# Reshaping a nanobody against ARID5B, swap by swap

Our target is the ARID domain of human AT-rich interactive domain-containing protein 5B (ARID5B).

Target sequence: RADEQAFLVALYKYMKERKTPIERIPYLGFKQINLWTMFQAAQKLGGYETITARRQWKHIYDELGGNPGSTSAATCTRRHYERLILPYERFIK

Starting nanobody, numbered sequentially along its chain: QLQLVESGGGLVQAGGSMRLSCAASRNFLNMIMGWHRQAPGKQRELVAKIHGIKITYADSVKGRFTISRDNTKNTVYLQMNSLKVEDTAVYYCAANDPESLVLYWGQGTQVTVSS

Folding the sequences together gives this model.
């Protein structure tokens, strides 16, 4: 919880300073997406580059509680990560 | 922008049936569509959702409620059968665009089930 809060503060601050602020709470399946959960799930699979190379973005979608049956679930999830988290992920590496 | 307008609510006796409609201002083919409800003093809760061929119901309404859609009319329906007093609530249509992650709500329609 403290780690989650620290992550979110740092992420929002970095994205604002980068001139790409996160302005709206993202929802999928009528549930708020927890960006800490999304980041943690990605780290477990080796980060953006590894997940993309191994075509594992659907696993991240499932971890966020996404509903099965979407043919674009992996592509949408990858693009959301690219927009919301990836710049910060690369900054802290 | 997406606008959602619910209709079909009203007063119904317990054991009765009612059909709610939600008219969308544009195509929602790729969106997650759903119905939520909020009873007095309670938090808003999911009743049913539909995305592609996948349908999900809250346990409290399974077997009694049916969500469906007509893509040619940009309309989502909630057929409510075997209504109970505890189904009394304001019912809201919702749409969640997985492309933008934006969540849209209708204004709500009151459903009152009398004993």
């Amino acid at each position: 919880r403290a780690d989650e809060q620290a992550f979110l503060v740092a992420l929002y601050k970095y994205m604002k300073e980068r001139k790409t602020p996160i302005e709206r709470i993202p929802y999928l399946g009528f549930k708020q997406i927890n960006l800490w959960t999304m980041f943690q799930a990605a780290q477990k699979l080796g980060g953006y580059e590894t997940i993309t190379a191994r075509r594992q973005w659907k696993h991240i979608y499932d971890e966020l509680g996404g509903n099965p049956g979407s043919t674009s679930a992996a592509t949408c999830t990858r693009r959301h990560y690219e927009r919301l988290i990836l710049p910060y992920e690369r900054f802290i590496k | 922008q997406l606008q959602l307008v619910e209709s079909g609510g009203g007063l119904v006796q317990a054991g009765g049936s009612m059909r709610l409609s939600c008219a969308a201002s544009r195509n929602f083919l790729n969106m997650i569509m759903g119905w939520h409800r909020q009873a007095p003093g309670k938090q808003r809760e999911l009743v049913a959702k539909i995305h592609g061929i996948k349908i999900t119901y809250a346990d409290s309404v399974k077997g009694r409620f049916t969500i469906s859609r007509d893509n040619t009319k940009n309309t989502v329906y909630l057929q409510m059968n075997s209504l109970k007093v505890e189904d009394t609530a304001v019912y809201y249509c919702a749409a969640n665009d997985p492309e933008s992650l934006v969540l849209y709500w209708g204004q709500g329609t009151q459903v009152t089930v009398s004993s």

Every structure and binding effect here is a computed prediction, and nothing has been measured.

## 1. H51→L/L101→D

We begin with two swaps in the binder. H51, in CDR2, has no consistent partner and becomes leucine. L101, in CDR3, becomes aspartate; it lies against the target's P26, Y27, L28, I33 and H80, sharing a backbone hydrogen bond with Y27.

The pair ranks worse, so we keep the starting design. The model cannot place this variant reliably. A charge among largely nonpolar neighbours is a plausible cause, but we cannot separate the two swaps.

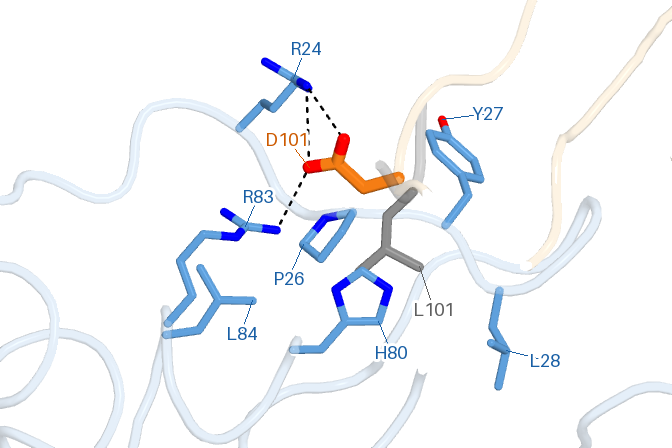
L101→D near target R24, P26, Y27, L28 and H80, with the old side chain gray, the new one orange and target residues blue. The close-ups each come from a single predicted structure, whose polar contacts are dashed; the discussion ignores those that don't recur across predictions.

## 2. I32→D

Over in CDR1, the binder's I32 rests against target F30. We make it aspartate.

The ranking hardly moves, and the starting design stays. D32 still meets F30 and adds a hydrogen bond to target N67. That gain may be offset elsewhere, as binder L46 leaves F30 and binder L101 leaves target L28.

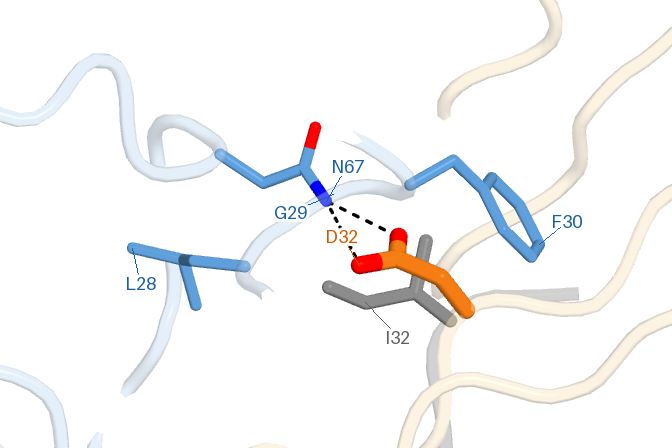
I32→D beside target L28, G29, F30 and N67.

## 3. P98→H/L101→G

Back in CDR3, P98, whose backbone hydrogen-bonds to target H80, becomes histidine. L101 becomes glycine, removing the side chain that lies among target P26, Y27, L28, I33 and H80.

This ranks slightly better and becomes the best design so far. H98 reaches target Y61 and C76 and hydrogen-bonds to S70 and S72, while G101 keeps the backbone bond to target Y27. Binder S100 also gains a backbone bond to target R24. Perhaps these additions just outweigh the lost leucine contacts.

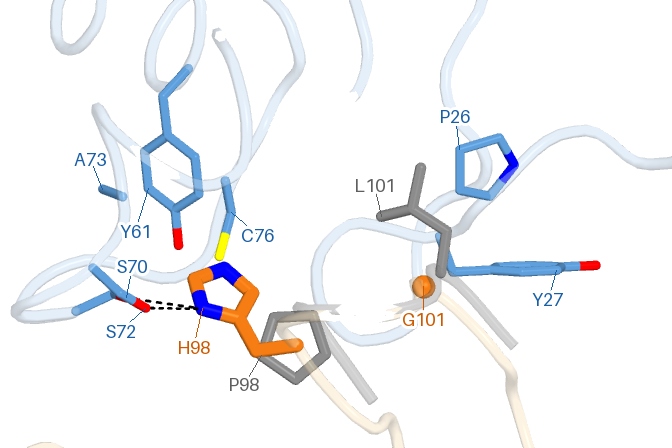
P98→H/L101→G with target P26, Y27, Y61, S70, S72 and C76.

## 4. I32→E/N96→S

Binder I32 now touches target G29, F30 and N67, while N96, in CDR3, hydrogen-bonds to the backbone of target Y27 and G29. They become glutamate and serine.

We get a better predicted binder and carry both swaps forward. E32 stays against F30 and hydrogen-bonds to N67, which loses its bond to binder K49. S96 keeps the G29 bond and touches F30. Binder H98 gains bonds to target G29 and H80, and G101 to target R24. The smaller serine may let the loop settle, though either swap could be responsible.

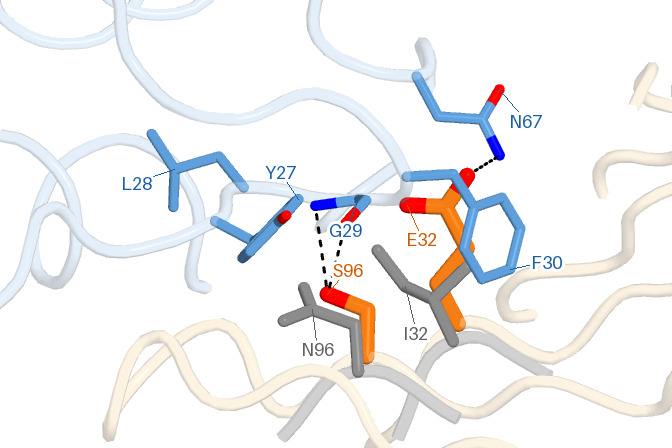
I32→E/N96→S with target Y27, L28, G29, F30 and N67.

## 5. V102→L

V102, in CDR3, only grazes target R24. Suppose we lengthen it to leucine.

By the model, this design is more likely to bind, so L102 stays. It now rests fully against R24. Arginine offers a stretch of nonpolar carbons below its charged tip, and leucine's extra reach probably makes use of that surface.

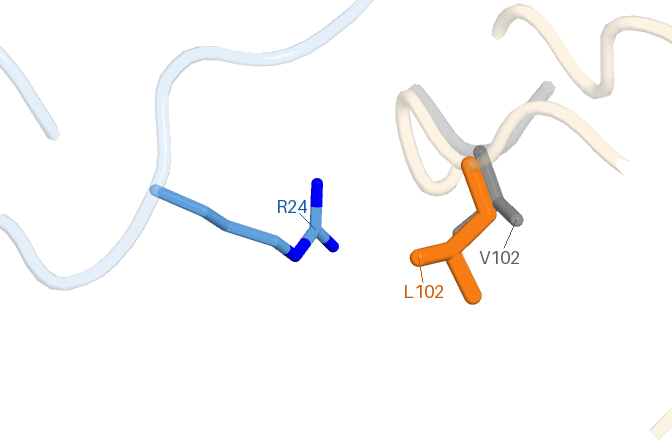
V102→L next to target R24.

## 6. E99→W

E99, also in CDR3, forms a salt bridge with target R79 and a backbone hydrogen bond to target H80. We put tryptophan there.

The two designs rank about level, and we keep glutamate. W99 lies against target C76 and R79, with backbone bonds to R79 and H80. Its broad ring may make up for the missing charge pair.

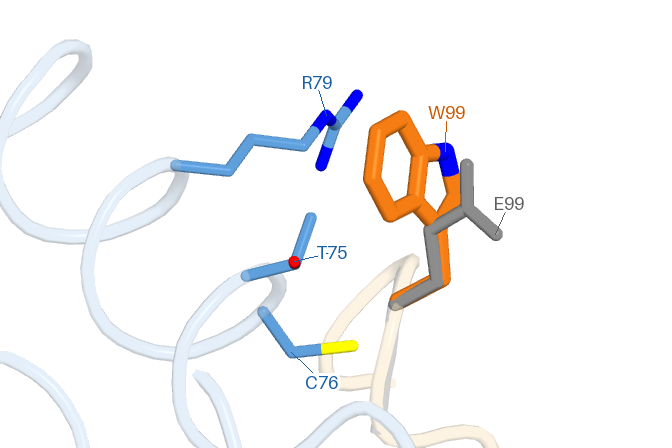
E99→W with target T75, C76 and R79.

## 7. L103→Y

Near the end of CDR3, L103 sits against two aromatic target residues, Y27 and F30. We swap it for tyrosine.

This is a far poorer predicted binder, and we leave it behind. No dependable bound arrangement emerges, so there are no new contacts to read. A reasonable guess is that the longer, rigid ring and its hydroxyl do not fit where leucine does.

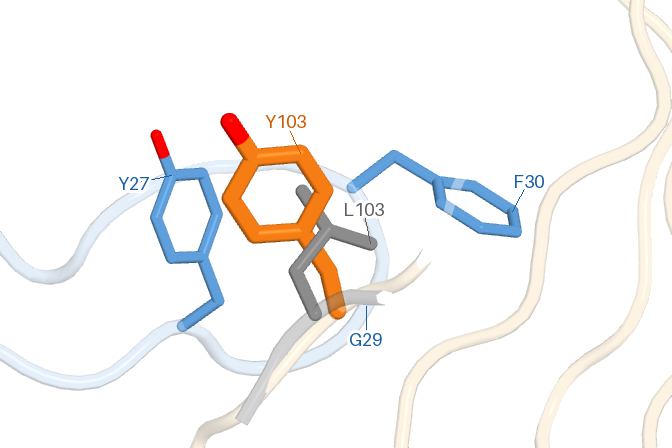
L103→Y beside target Y27, G29 and F30.

## 8. E99→T/S100→T

Now two CDR3 neighbours become threonine: E99, the salt-bridge partner of target R79, and S100, whose backbone bonds to target R24.

The result ranks worse, and neither swap is kept. T99 only brushes target C76 and H80, T100 retains the R24 bond, and binder H98 loses target Y61. Tryptophan gave up the salt bridge without a penalty, so that loss alone is a weak explanation. Adjacent residues that branch close to the backbone may strain the loop.

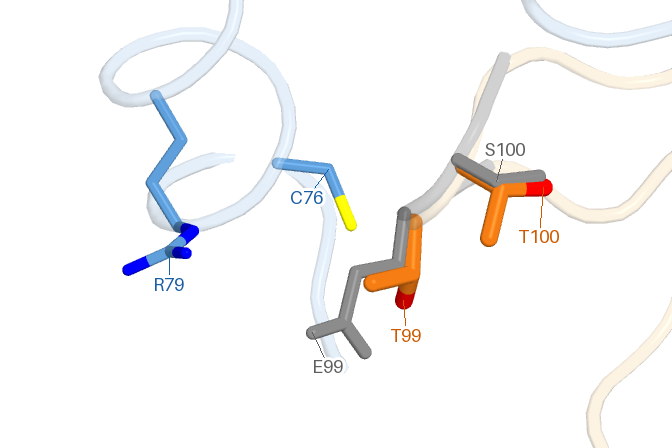
E99→T/S100→T with target C76 and R79.

## 9. A94→I/A95→F

At the base of CDR3, A94 contacts target F30, and A95 only just reaches it. We enlarge them to isoleucine and phenylalanine.

The model finds this version less likely to bind, so the alanines remain. I94 still meets F30, F95 finds no lasting partner, and binder S100 loses its bond to target R24. The added bulk may shift the loop without covering much more of F30.

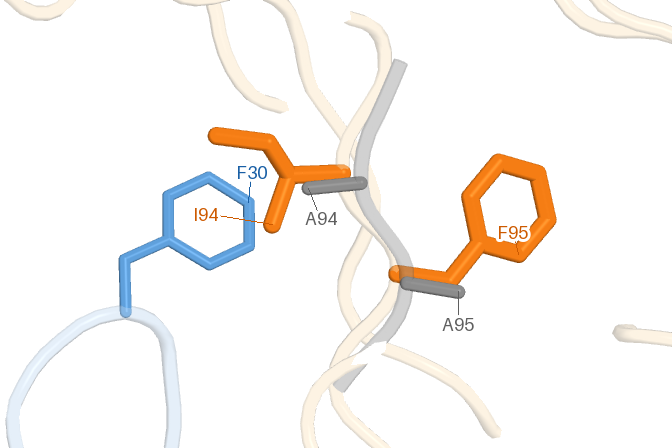
A94→I/A95→F near target F30.

## 10. L103→A

We return to binder L103, against target Y27 and F30, and this time shorten it to alanine.

It ranks far worse, and leucine stays. A103 reaches Y27 but no longer F30. Binder L46 also loses F30, and binder E32 lets go of target N67. Taken with step 7, this suggests a space with a definite size, which alanine underfills and tyrosine overfills.

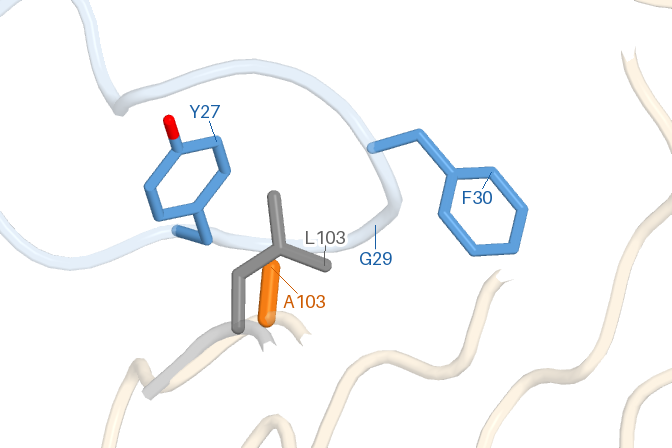
L103→A beside target Y27, G29 and F30.

## 11. A95→M/G101→W

Binder A95, at the edge of target F30, becomes methionine. G101, whose backbone bonds to target R24 and Y27, becomes tryptophan.

Predicted binding is essentially unchanged, and we adopt neither. M95 remains peripheral. W101 keeps the Y27 bond and spreads across target P26, L28, I33, M38, L64, T77 and H80. However, its R24 bond goes, binder E32 loses target N67, and binder L46 loses F30. Filling this patch may come at the expense of the fit elsewhere.

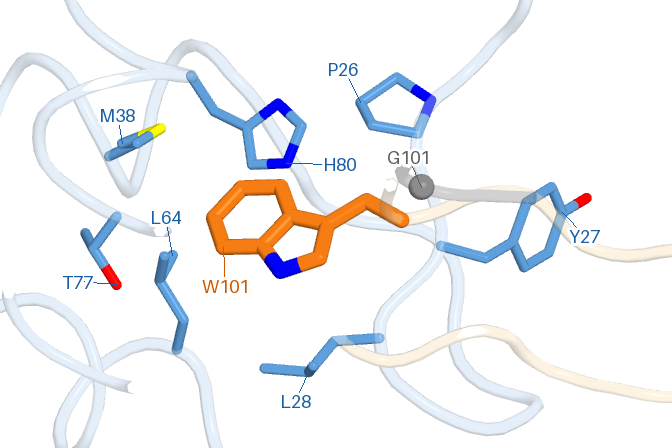
G101→W among target P26, Y27, L28, M38, L64, T77 and H80.

## 12. H98→Q

Binder H98 nestles against target L28, Y61 and C76, bonding to the backbone of G29 and, through its own backbone, to H80. We try glutamine.

This makes a poorer predicted binder, so we keep histidine. Q98 hydrogen-bonds to target Y61 and S70 and retains L28 and H80, but gives up the G29 bond and the close fit against Y61 and C76. The site seems to value a ring's flat surface over a flexible amide's hydrogen bonds.

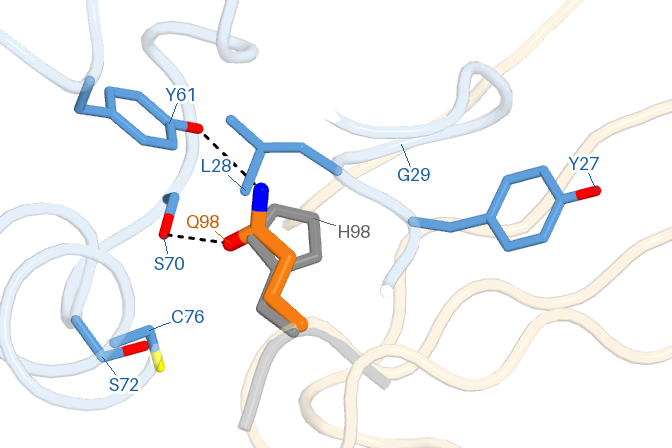
H98→Q with target L28, G29, Y61, S70 and C76.

## 13. H51→G

In CDR2, H51 makes only glancing contact with target N67 and S70. We remove its side chain.

The glycine version ranks worse and is dropped. G51 bonds to N67 through its backbone, binder K54 meets target N67 and P68, and binder L46 loses target F30. These contacts don't clearly explain the result; glycine may leave CDR2 too flexible.

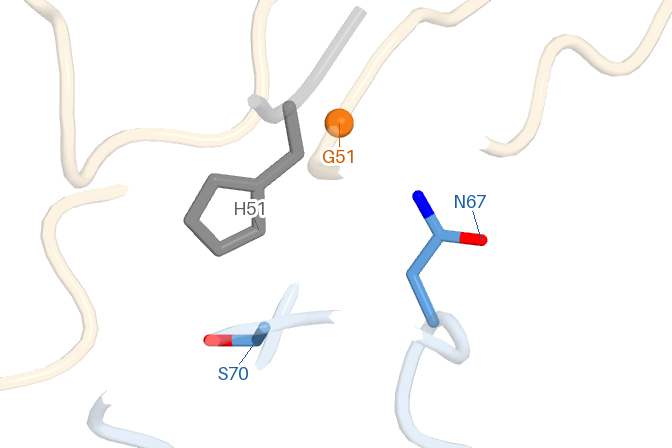
H51→G near target N67 and S70.

## 14. H98→Y

Take binder H98 again, with its ring against target L28, Y61 and C76 and its bond to the G29 backbone. Now we make it tyrosine.

This ranks better and becomes the best design so far. Y98 lies against target L28, G29, Y61, A73 and C76, trades the G29 hydrogen bond for one to Y61, and keeps its backbone bond to target H80. The larger ring probably fills the site more completely while still offering a polar group.

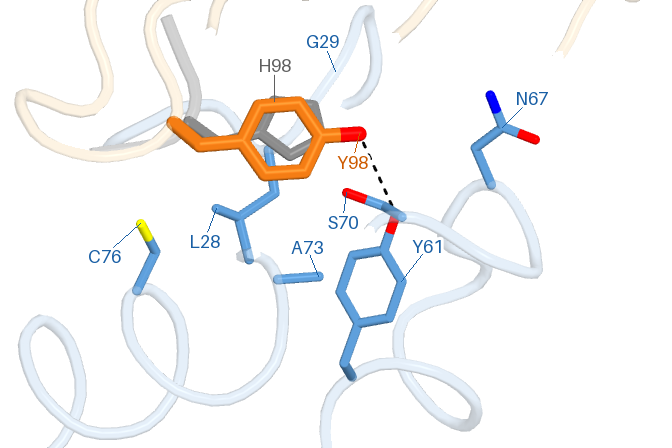
H98→Y with target L28, G29, Y61, A73 and C76.

## 15. L102→R

Binder L102 leans on target R24. What happens if it too becomes arginine?

By the model, binding is about as likely as before, and we stay with leucine. R102 still lies against R24, although like charges are now close, and binder E99 loses its salt bridge to target R79. Arginine's long stem may supply the same useful reach as leucine.

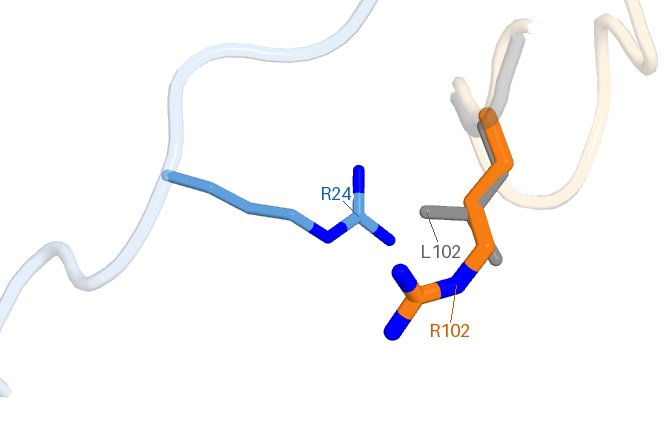
L102→R next to target R24.

## 16. Y98→H/S100→L

Binder Y98, in contact with target L28, G29, Y61, A73 and C76, goes back to histidine. S100, with its backbone bond to target R24, becomes leucine.

Together they rank worse, so we keep neither. H98 resumes its earlier contacts, without A73 or the Y61 hydrogen bond, and L100 simply retains the backbone bond. Undoing step 14 could account for the decline, leaving leucine's own effect uncertain.

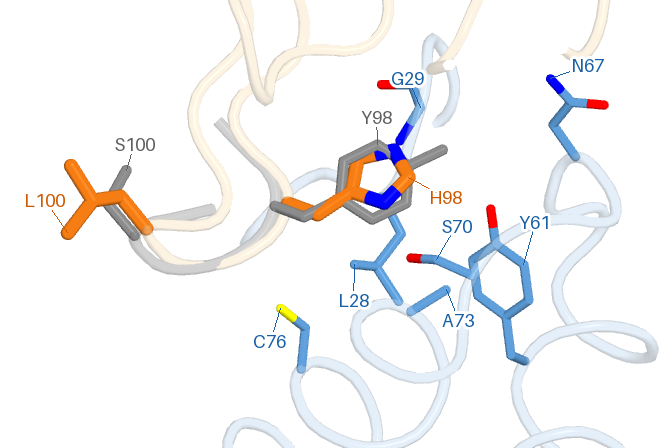
Y98→H/S100→L with target L28, G29, Y61, A73 and C76.

## 17. K54→N

K54, in CDR2, rests against target G69. We exchange it for the shorter, uncharged asparagine.

The ranking holds about steady, and lysine stays. N54 hydrogen-bonds to the backbone of target P68 instead, apparently an even trade along this target loop.

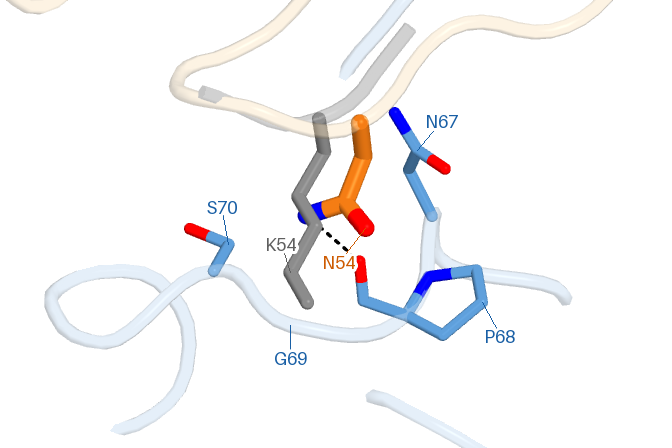
K54→N beside target N67, P68, G69 and S70.

## 18. Y98→D/L102→Y

Here aspartate replaces binder Y98, which sits among target L28, G29, Y61, A73 and C76. Tyrosine replaces L102, the neighbour of target R24.

The model makes this design far less likely to bind, and we discard it. D98 hydrogen-bonds to target G29 and S70 but loses Y61 and A73. Y102 keeps contact with R24 and adds a hydrogen bond. Suspicion falls on putting a small charged group in the ring's place, where shedding water would be costly, though neither swap is tested alone.

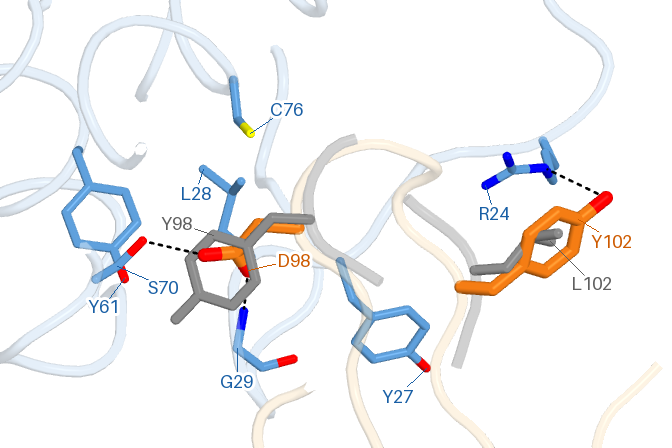
Y98→D/L102→Y with target R24, L28, G29, Y61, S70 and C76.

## 19. K54→I/E99→S

Binder K54, against target G69, becomes isoleucine, and E99, paired with target R79, becomes serine.

We get a comparable predicted binder, and the best design so far stands. I54 keeps the G69 contact, while S99 loses the salt bridge and only skims target C76 and H80. As in step 6, that bridge appears dispensable, although a regained contact between binder L46 and target F30 may help compensate.

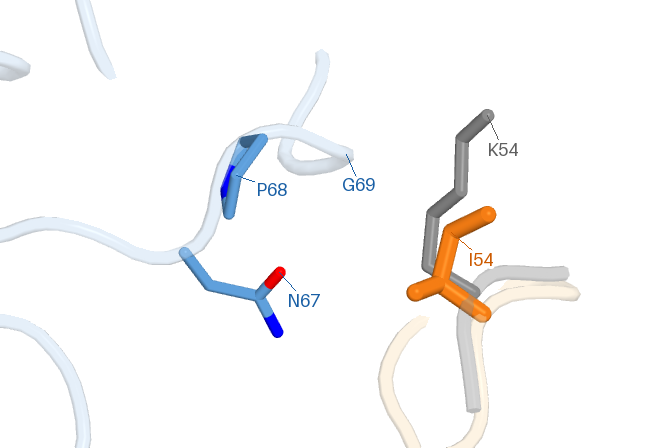
K54→I beside target N67, P68 and G69.

## What this target wants from a binder

The overall best design comes from step 14 and carries I32→E/N96→S/P98→Y/L101→G/V102→L. It ranks far better than the start, and its interface is predicted with confidence.

Its sequence is: QLQLVESGGGLVQAGGSMRLSCAASRNFLNMEMGWHRQAPGKQRELVAKIHGIKITYADSVKGRFTISRDNTKNTVYLQMNSLKVEDTAVYYCAASDYESGLLYWGQGTQVTVSS

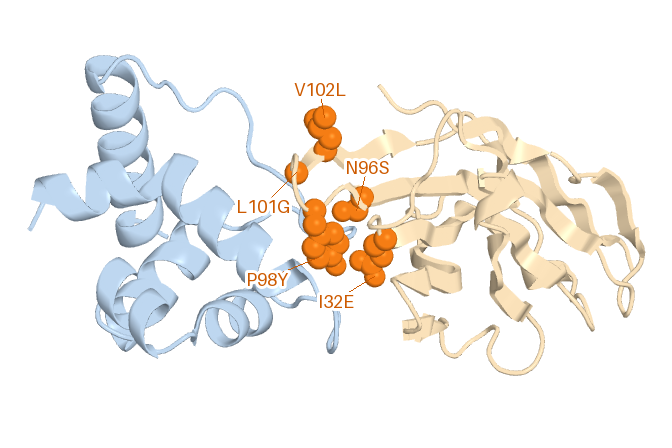
The whole final complex, with the target pale blue, the binder pale orange and the side chains that differ from the start as orange spheres.

The predictions favor a binder whose CDR3 follows the target's loop from R24 to F30 and reaches the helical residues Y61, A73 and C76. The clearest preferences are at binder positions 98, 102 and 103. Position 98 favors a ring with a polar group, with tyrosine ahead of histidine and histidine ahead of glutamine. Position 102 needs enough length to lie along target R24, as leucine and arginine do. Position 103 wants leucine against target Y27 and F30, while binder H36, K49 and A94 help surround F30.

Around that core, the model favors binder E32, bonded to target N67, together with a small S96, bonded to target G29, though we only see them arrive as a pair. It also prefers histidine to glycine at binder position 51. Position 101 accommodates glycine, leucine or tryptophan, all of which preserve the backbone bond to target Y27. Positions 54 and 99 allow some latitude, and neither seems to need its charge.

The predictions argue against alanine or tyrosine at binder position 103. More tentatively, since these swaps come in pairs, they also argue against aspartate at 98 or 101, bulk at both 94 and 95, and adjacent threonines at 99 and 100. Overall, they favor side chains that fit their own site while leaving the rest of the interface in place.